Biochemist: The target is an MRH domain of the human cation-independent mannose-6-phosphate receptor: DDCQVTNPSTGHLFDLSSLSGRAGFTAAYSEKGLVYMSICGENENCPPGVGACFGQTRISVGKANKRLRYVDQVLQLVYKDGSPCPSKSGLSYKSVISFVCRPEARPTNRPMLISLDKQTCTLFFSWHTPLACEQ

The starting design is a 67-residue minibinder: METKVQKIEKEMVAFAEEAIKEGKAKEMENQLWKLFIIAMGNAKNLKEAEEAIKVYQKLDKAIEKAQ

Computed backbone of the complex, before any changes:
């Protein structure tokens, strides 16, 4: 696990390591609320081992990893085992970051929160980047 | 003698029961979740977030009990 994954159908190597770093990025989840996150690693504003957290409170929304996945033609990073979810006993926050090909986007564009799903306690993010393109 | 907490809990359950009678329980759950997310965004520290979580959980439980 090295922030890379190969499309088994085409042989293309996706490599998101250029987005890595403890400084990371932010995404808004409300008018005043931010999520801090790093790609393929922990974020300096979050507790140790945490890849994404709510700002100000540092509540974890998933443990960091470098396990980039290419499943069903979707390039994803999944951070699991966050803080306990208030909506259901036994459920923990997790974050799913989907990377979408955008040839003309700057690689350092911000991730965008798509939804915070109550039933699965999952934050779904989308990130438009040329790094998700096959070329 | 009811405590302040017990009285508030009863009122929350009654409110949820009225929404269920009107067939709006799912709408109430969705609105409660959205309000909770806003409260999380406004929390200045973990203590405030924990308070918001407790309020959310009490209201969510009231909806559950009314069903």
């Amino acid at each position: 696990d090295d922030c890379q994954v190969t499309n088994p159908s085409t042989g293309h190597l996706f490599d998101l390591s250029s987005l890595s770093g403890r400084a990371g990025f932010t995404a808004a989840y409300s008018e005043k609320g931010l999520v801090y996150m790093s790609i393929c690693g922990e974020n300096e504003n979050c507790p140790p081992g945490v890849g994404a957290c709510f700002g100000q409170t540092r509540i974890s929304v998933g443990k960091a990893n470098k396990r980039l996945r290419y499943v069903d033609q979707v390039l994803q990073l999944v951070y699991k085992d966050g803080s306990p979810c208030p909506s259901k006993s036994g459920l923990s926050y997790k974050s799913v970051i989907s990377f979408v090909c955008r040839p003309e986007a700057r690689p350092t564009n911000r991730p965008m929160l798509i939804s915070l799903d109550k039933q699965t306690c999952t934050l779904f993010f989308s990130w438009h980047t040329p790094l998700a393109c096959e070329q | 003698m009811e405590t302040k907490v017990q009285k508030i809990e009863k009122e929350m359950v009654a409110f949820a029961e009225e929404a269920i009678k009107e067939g709006k329980a799912k709408e109430m759950e969705n609105q409660l979740w959205k309000l909770f997310i806003i409260a999380m965004g406004n929390a200045k520290n973990l203590k405030e977030a924990e308070e918001a979580i407790k309020v959310y959980q009490k209201l969510d439980k009231a909806i559950e009990k009314a069903q």

Where do they meet?

Structural biologist: Along the binder's second and third helices. From helix 2, Trp33 lies against target Ser87, Leu116 and Lys118, while Ile37 and Met40 reach target Tyr29 and Phe54, respectively. Binder Phe36 joins Ile53, Tyr56 and Gln57 of helix 3 around Pro86, in a target loop. All the structures and changes in binding here are predictions rather than measurements.

Biochemist: What does Gly41Tyr do?

Structural biologist: It comes out far behind the starting design, our first baseline, in the prediction. The backbone of Gly41, in helix 2, hydrogen-bonds to target Tyr29, whereas the variant has no reliable placement on the target. A bulky ring probably cannot fit where the helix approaches so closely.

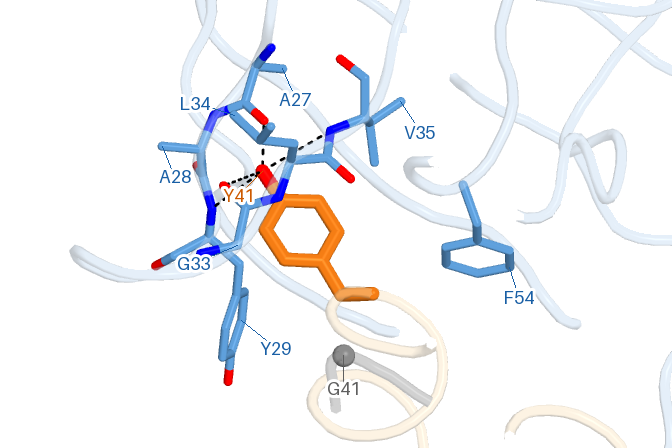
Gly41Tyr, with the old side chain gray, the new one orange, and target residues including Tyr29, Leu34 and Phe54 blue. Dashes in these pictures mark polar contacts in a single prediction; a bond that most other predictions lack is treated as absent in the text.

Biochemist: And Asn42Gln?

Structural biologist: The prediction puts it level with the baseline. Either amide only grazes target Lys32 from helix 2, so the extra length seems to offer nothing. Asn42 stays.

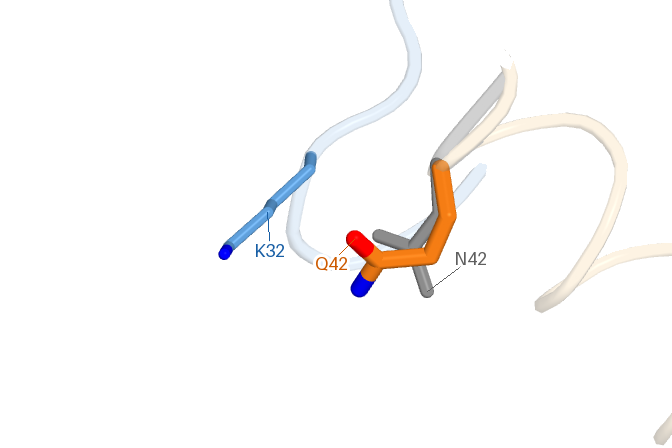
Asn42Gln with target Lys32.

Biochemist: How about Asn45His/Ile53Val?

Structural biologist: That also comes out even and is not kept. Binder loop residue 45 remains at the fringe, near target Thr57, and the smaller valine still rests on target Pro86. The binder shifts, losing hydrogen bonds from Trp33 and Met40, while Trp33 reaches target Cys85 and Cys121 and Lys34 bonds to target Tyr29. Those changes may cancel.

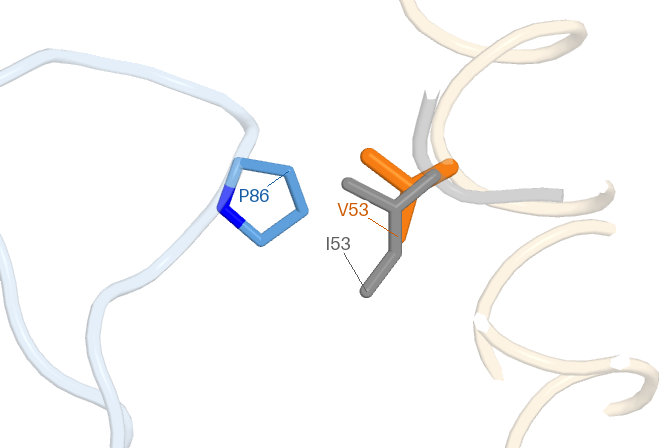
Ile53Val with target Pro86.

Biochemist: What happens with Asn42Gln/Ile53Trp?

Structural biologist: This variant falls far behind in the prediction, with no convincing bound arrangement. Since Asn42Gln alone makes little difference, tryptophan is the likely cause. Its double ring may be too large for the place where Ile53 meets target Pro86.

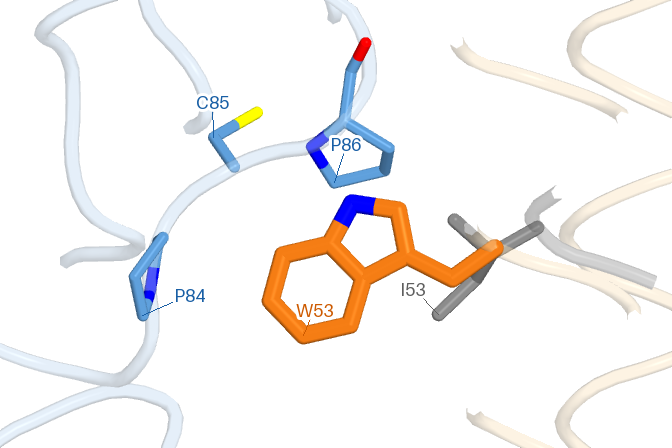
Ile53Trp with target Pro84, Cys85 and Pro86.

Biochemist: What about Trp33Phe?

Structural biologist: It comes out far ahead in the prediction and becomes the baseline. Phenylalanine gives up tryptophan's hydrogen bond to the target Leu116 backbone and its contact with Ser87, but still lies against Leu116 and Lys118 and adds Asp117 and Cys121. Next door, binder Lys34 now touches target Leu116 and Tyr29, hydrogen-bonding to the latter, while binder Ile37, Met40 and Gly41 release Tyr29. The smaller ring plausibly seats the helix better, outweighing the lost hydrogen bonds.

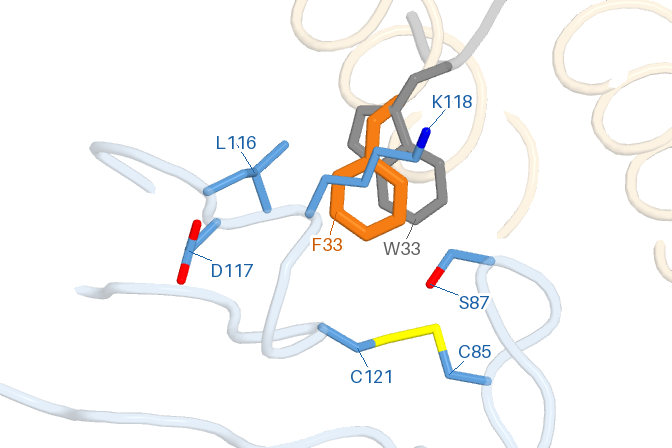
Trp33Phe with target Leu116, Asp117, Lys118 and Cys121.

Biochemist: How does Lys34Leu/Gly41Ala fare?

Structural biologist: The pair is plainly ahead in the prediction, and both mutations carry forward. Binder Leu34 loses lysine's hydrogen bond but keeps contact with target Tyr29 and Leu116, a greasy surface that should suit leucine. Alanine's methyl rests on target Leu34 and Phe54, which glycine only skims. Binder Ile37 leaves target Leu116 as Asn30 arrives there, and new hydrogen bonds link binder Glu29 to target Gln119 and binder Asn30 to the target Lys118 backbone. This variant alone cannot divide the credit.

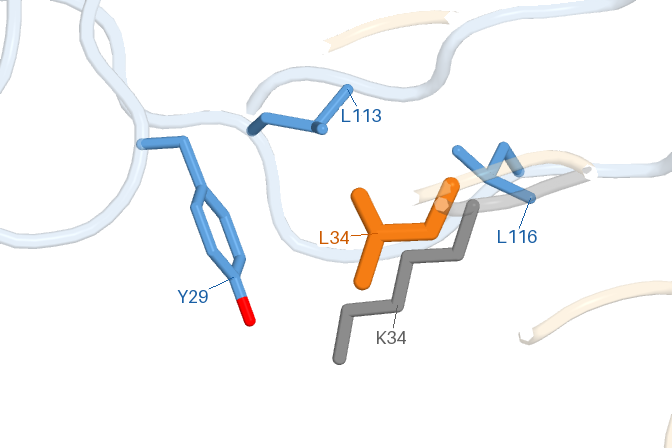
Lys34Leu with target Tyr29, Leu113 and Leu116.

Biochemist: And Phe36Tyr?

Structural biologist: It edges slightly ahead in the prediction and joins the baseline. The ring stays on target Pro86, and the added hydroxyl hydrogen-bonds to target Tyr93. Binder Gln57 loses its bond to the Pro86 backbone, which may limit the gain.

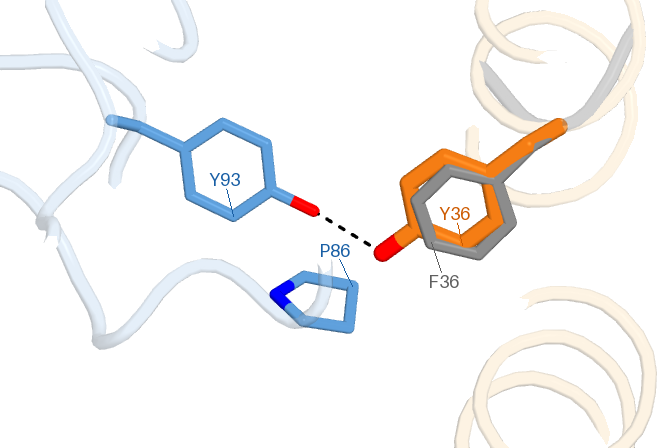
Phe36Tyr with target Pro86 and Tyr93.

Biochemist: What does Ile53Val/Gln57Lys do?

Structural biologist: It leaves the prediction about where it is, so the baseline stands. Both helix 3 positions touch target Pro86 before and after. Valine and the hydrocarbon stem of lysine presumably cover the proline adequately.

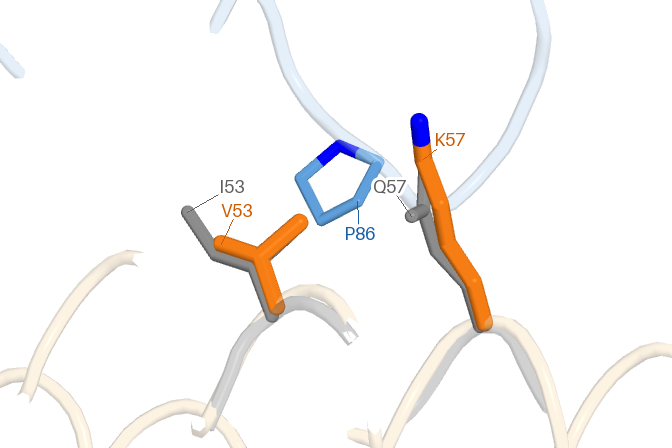
Ile53Val/Gln57Lys with target Pro86.

Biochemist: How about Tyr36Val/Ile38Leu/Tyr56Gln?

Structural biologist: That comes out far behind in the prediction, and the binder cannot be placed with confidence. In the baseline, both tyrosines lie on target Pro86, with Tyr36 also bonding to target Tyr93 and Tyr56 touching target Ser87. Ile38, in helix 2, meets target Tyr29. Aromatic faces pair well with proline, so removing both is a plausible cause, though no mutation is isolated.

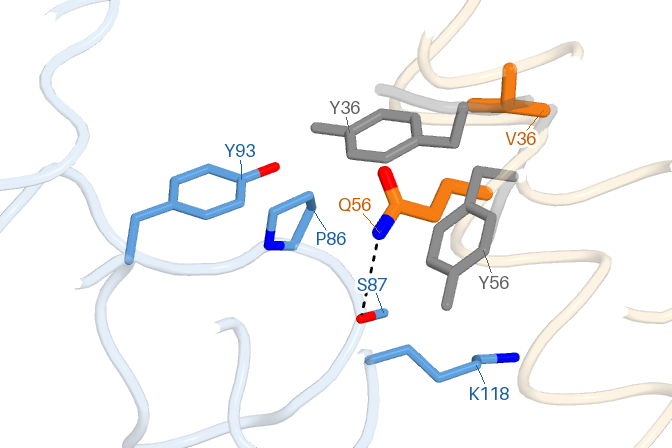
Tyr56Gln and Tyr36Val with target Pro86, Ser87, Tyr93 and Lys118.

Biochemist: And Asn30Phe/Phe33Met/Leu46Gln?

Structural biologist: Again the prediction puts the variant far behind, without a trustworthy bound structure. It replaces the amide beside target Leu116 and Lys118 with a bulky ring, the ring against target Cys85, Leu116 and Cys121 with a flexible chain, and the helix 3 leucine on target Thr57 and Ile59 with a polar group. Any of these could contribute.

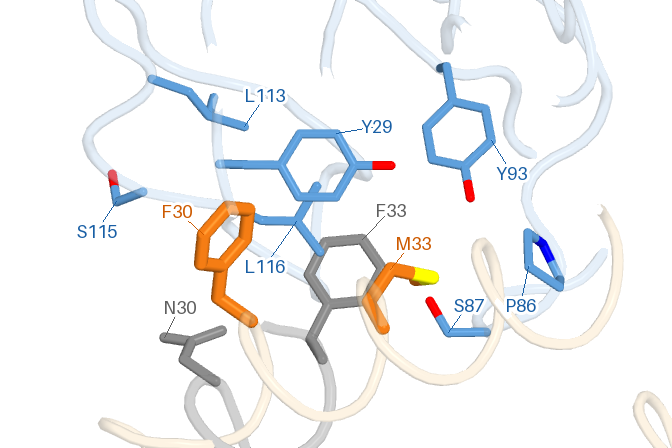
Phe33Met and Asn30Phe with target residues including Ser87, Tyr93 and Leu116.

Biochemist: What happens with Leu34Lys/Tyr36Phe?

Structural biologist: This double reversion lands far behind in the prediction. Lys34 touches target Leu116 but not Tyr29, and Phe36 keeps target Pro86 without bonding to Tyr93. Binder Glu29 and Asn30 lose their hydrogen bonds too, and new contacts from Ile37 and Ala41 do not compensate. Because Phe36Tyr alone has only a slight effect, I suspect mainly the charged lysine on a hydrophobic patch.

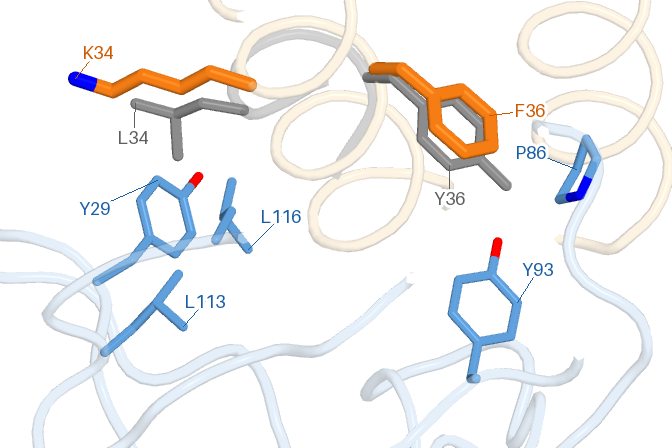
Leu34Lys/Tyr36Phe with target Tyr29, Pro86, Tyr93 and Leu116.

Biochemist: Where does Ile38Phe/Leu46Glu/Gln57Lys come out?

Structural biologist: Plainly behind the baseline in the prediction. Phe38 keeps target Tyr29 and adds target Leu34, although the binder's own Leu34 loses Tyr29. Lys57 stays on target Pro86. Glu46 hardly reaches target Thr57 and loses Ile59, both of which leucine covers. Trading that hydrophobic contact for a charge may be the cost, but the mutations are not separated.

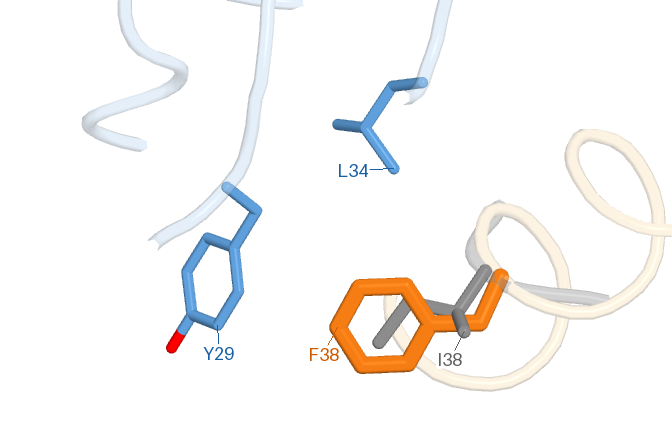
Ile38Phe with target Tyr29 and Leu34.

Biochemist: What about Ile53Thr?

Structural biologist: It roughly ties in the prediction, and Ile53 remains. Threonine, branched like isoleucine and valine, still sits on target Pro86, suggesting that size matters more here than polarity. Binder Tyr36 loses its hydrogen bond to target Tyr93, while Ile37 gains contact with that ring.

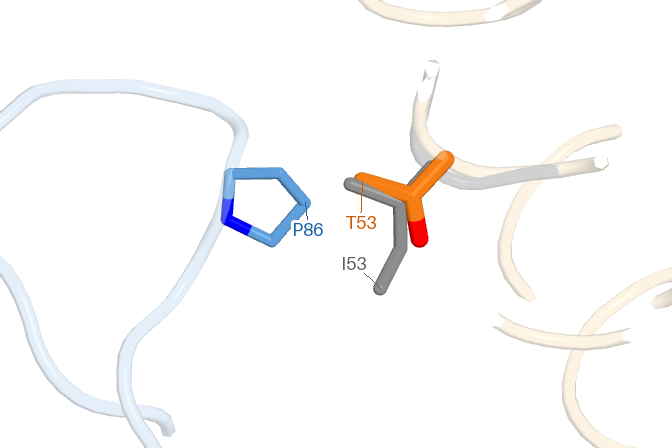
Ile53Thr with target Pro86.

Biochemist: And Ala41Gly?

Structural biologist: The two come out level in the prediction, so alanine stays. Glycine only brushes target Gly33, Leu34 and Phe54, where alanine rests against Leu34. Binder Ile37 also loses that leucine, and binder Lys4 nears the similarly charged target Lys32. The methyl seems dispensable, pointing to Lys34Leu as the main source of their earlier joint gain.

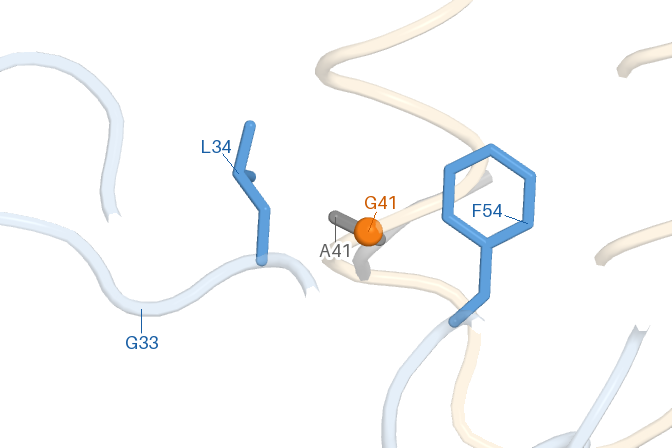
Ala41Gly with target Gly33, Leu34 and Phe54.

Biochemist: How does Lys4Glu/Met28Gln/Ile63Met fare?

Structural biologist: It comes out slightly ahead in the prediction, and all three enter the baseline. These positions, in helices 1, 2 and 3 respectively, have no consistent contact with the target before or after, so the contacts do not explain the gain.

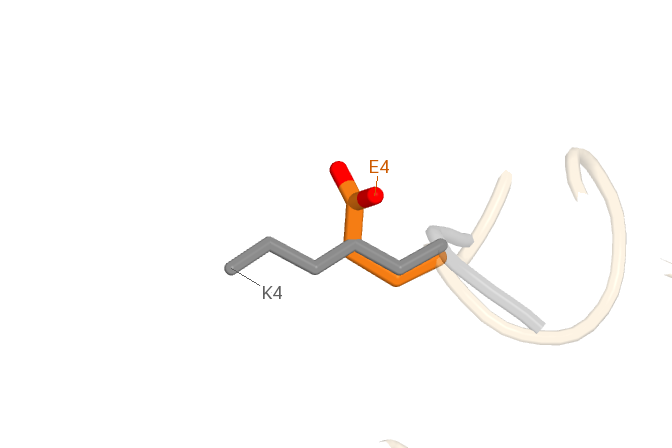
Lys4Glu, with no target residue close enough to be drawn.

Biochemist: What does Ile37Leu/Ile38Phe do?

Structural biologist: The prediction has it neither ahead nor behind, and both isoleucines stay. Ile37 touches target Leu34, Phe54 and Leu123, of which leucine keeps only Leu123. The larger Phe38 extends from target Tyr29 to Lys32 and Leu34, perhaps making up for what its neighbour surrenders.

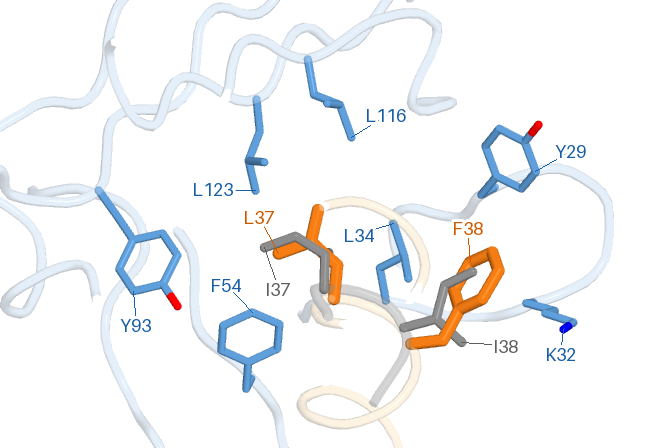
Ile37Leu/Ile38Phe with target Tyr29, Lys32, Leu34, Phe54 and Leu123.

Biochemist: And Tyr36Phe/Ala41Gly?

Structural biologist: It comes out about even in the prediction and is not adopted. Phe36 holds target Pro86 without the Tyr93 bond, and Gly41 barely reaches target Leu34. Binder Gln57 regains its bond to the target Pro86 backbone and Ile37 meets target Leu116, possibly compensating. Tolerance of Phe36 here further implicates the lysine in Leu34Lys/Tyr36Phe.

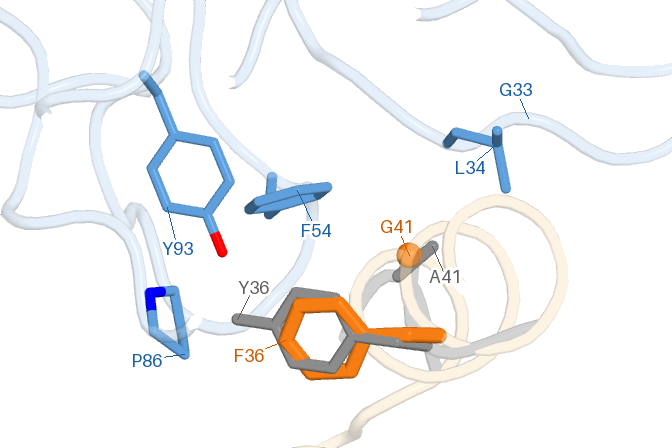
Tyr36Phe/Ala41Gly with target Leu34, Phe54, Pro86 and Tyr93.

Biochemist: Which design is best overall?

Structural biologist: The one carrying Lys4Glu/Met28Gln/Trp33Phe/Lys34Leu/Phe36Tyr/Gly41Ala/Ile63Met: METEVQKIEKEMVAFAEEAIKEGKAKEQENQLFLLYIIAMANAKNLKEAEEAIKVYQKLDKAMEKAQ

It comes out far ahead of the start in the prediction, with a confidently modelled interface.

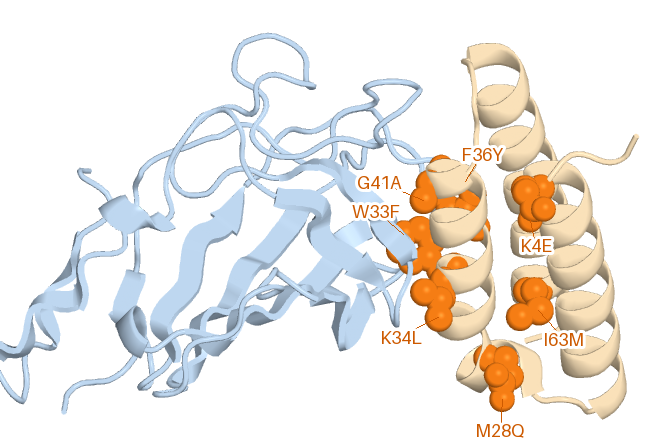
The final complex, with the target pale blue, the binder pale orange and side chains that differ from the start as orange spheres.

Biochemist: So what does this target want from a binder?

Structural biologist: The predictions favor a closely fitting hydrophobic face on helix 2. The strongest evidence is for phenylalanine over tryptophan at binder position 33, against target Leu116, Lys118 and Cys121, followed by leucine at 34, against target Tyr29 and Leu116. Binder Ile37, Ile38 and Met40 extend that face across target Tyr29, Leu34, Phe54 and Leu123.

They also appear to favor aromatic rings at binder 36 and 56 around target Pro86, and leucine at 46 beside target Ile59, though this rests on combined mutations. The hydroxyl at 36 adds little. Around the edge, binder Glu29 and Asn30 supply hydrogen bonds, while Asp60 and Glu64 form salt bridges with target Lys118, none of them tested individually.

Binder position 41 accepts glycine or alanine, and 53 accepts isoleucine, valine or threonine. The predictions argue against a bulky ring at either, and more tentatively against lysine at 34, a polar or charged residue at 46, or removing both rings beside the target's proline.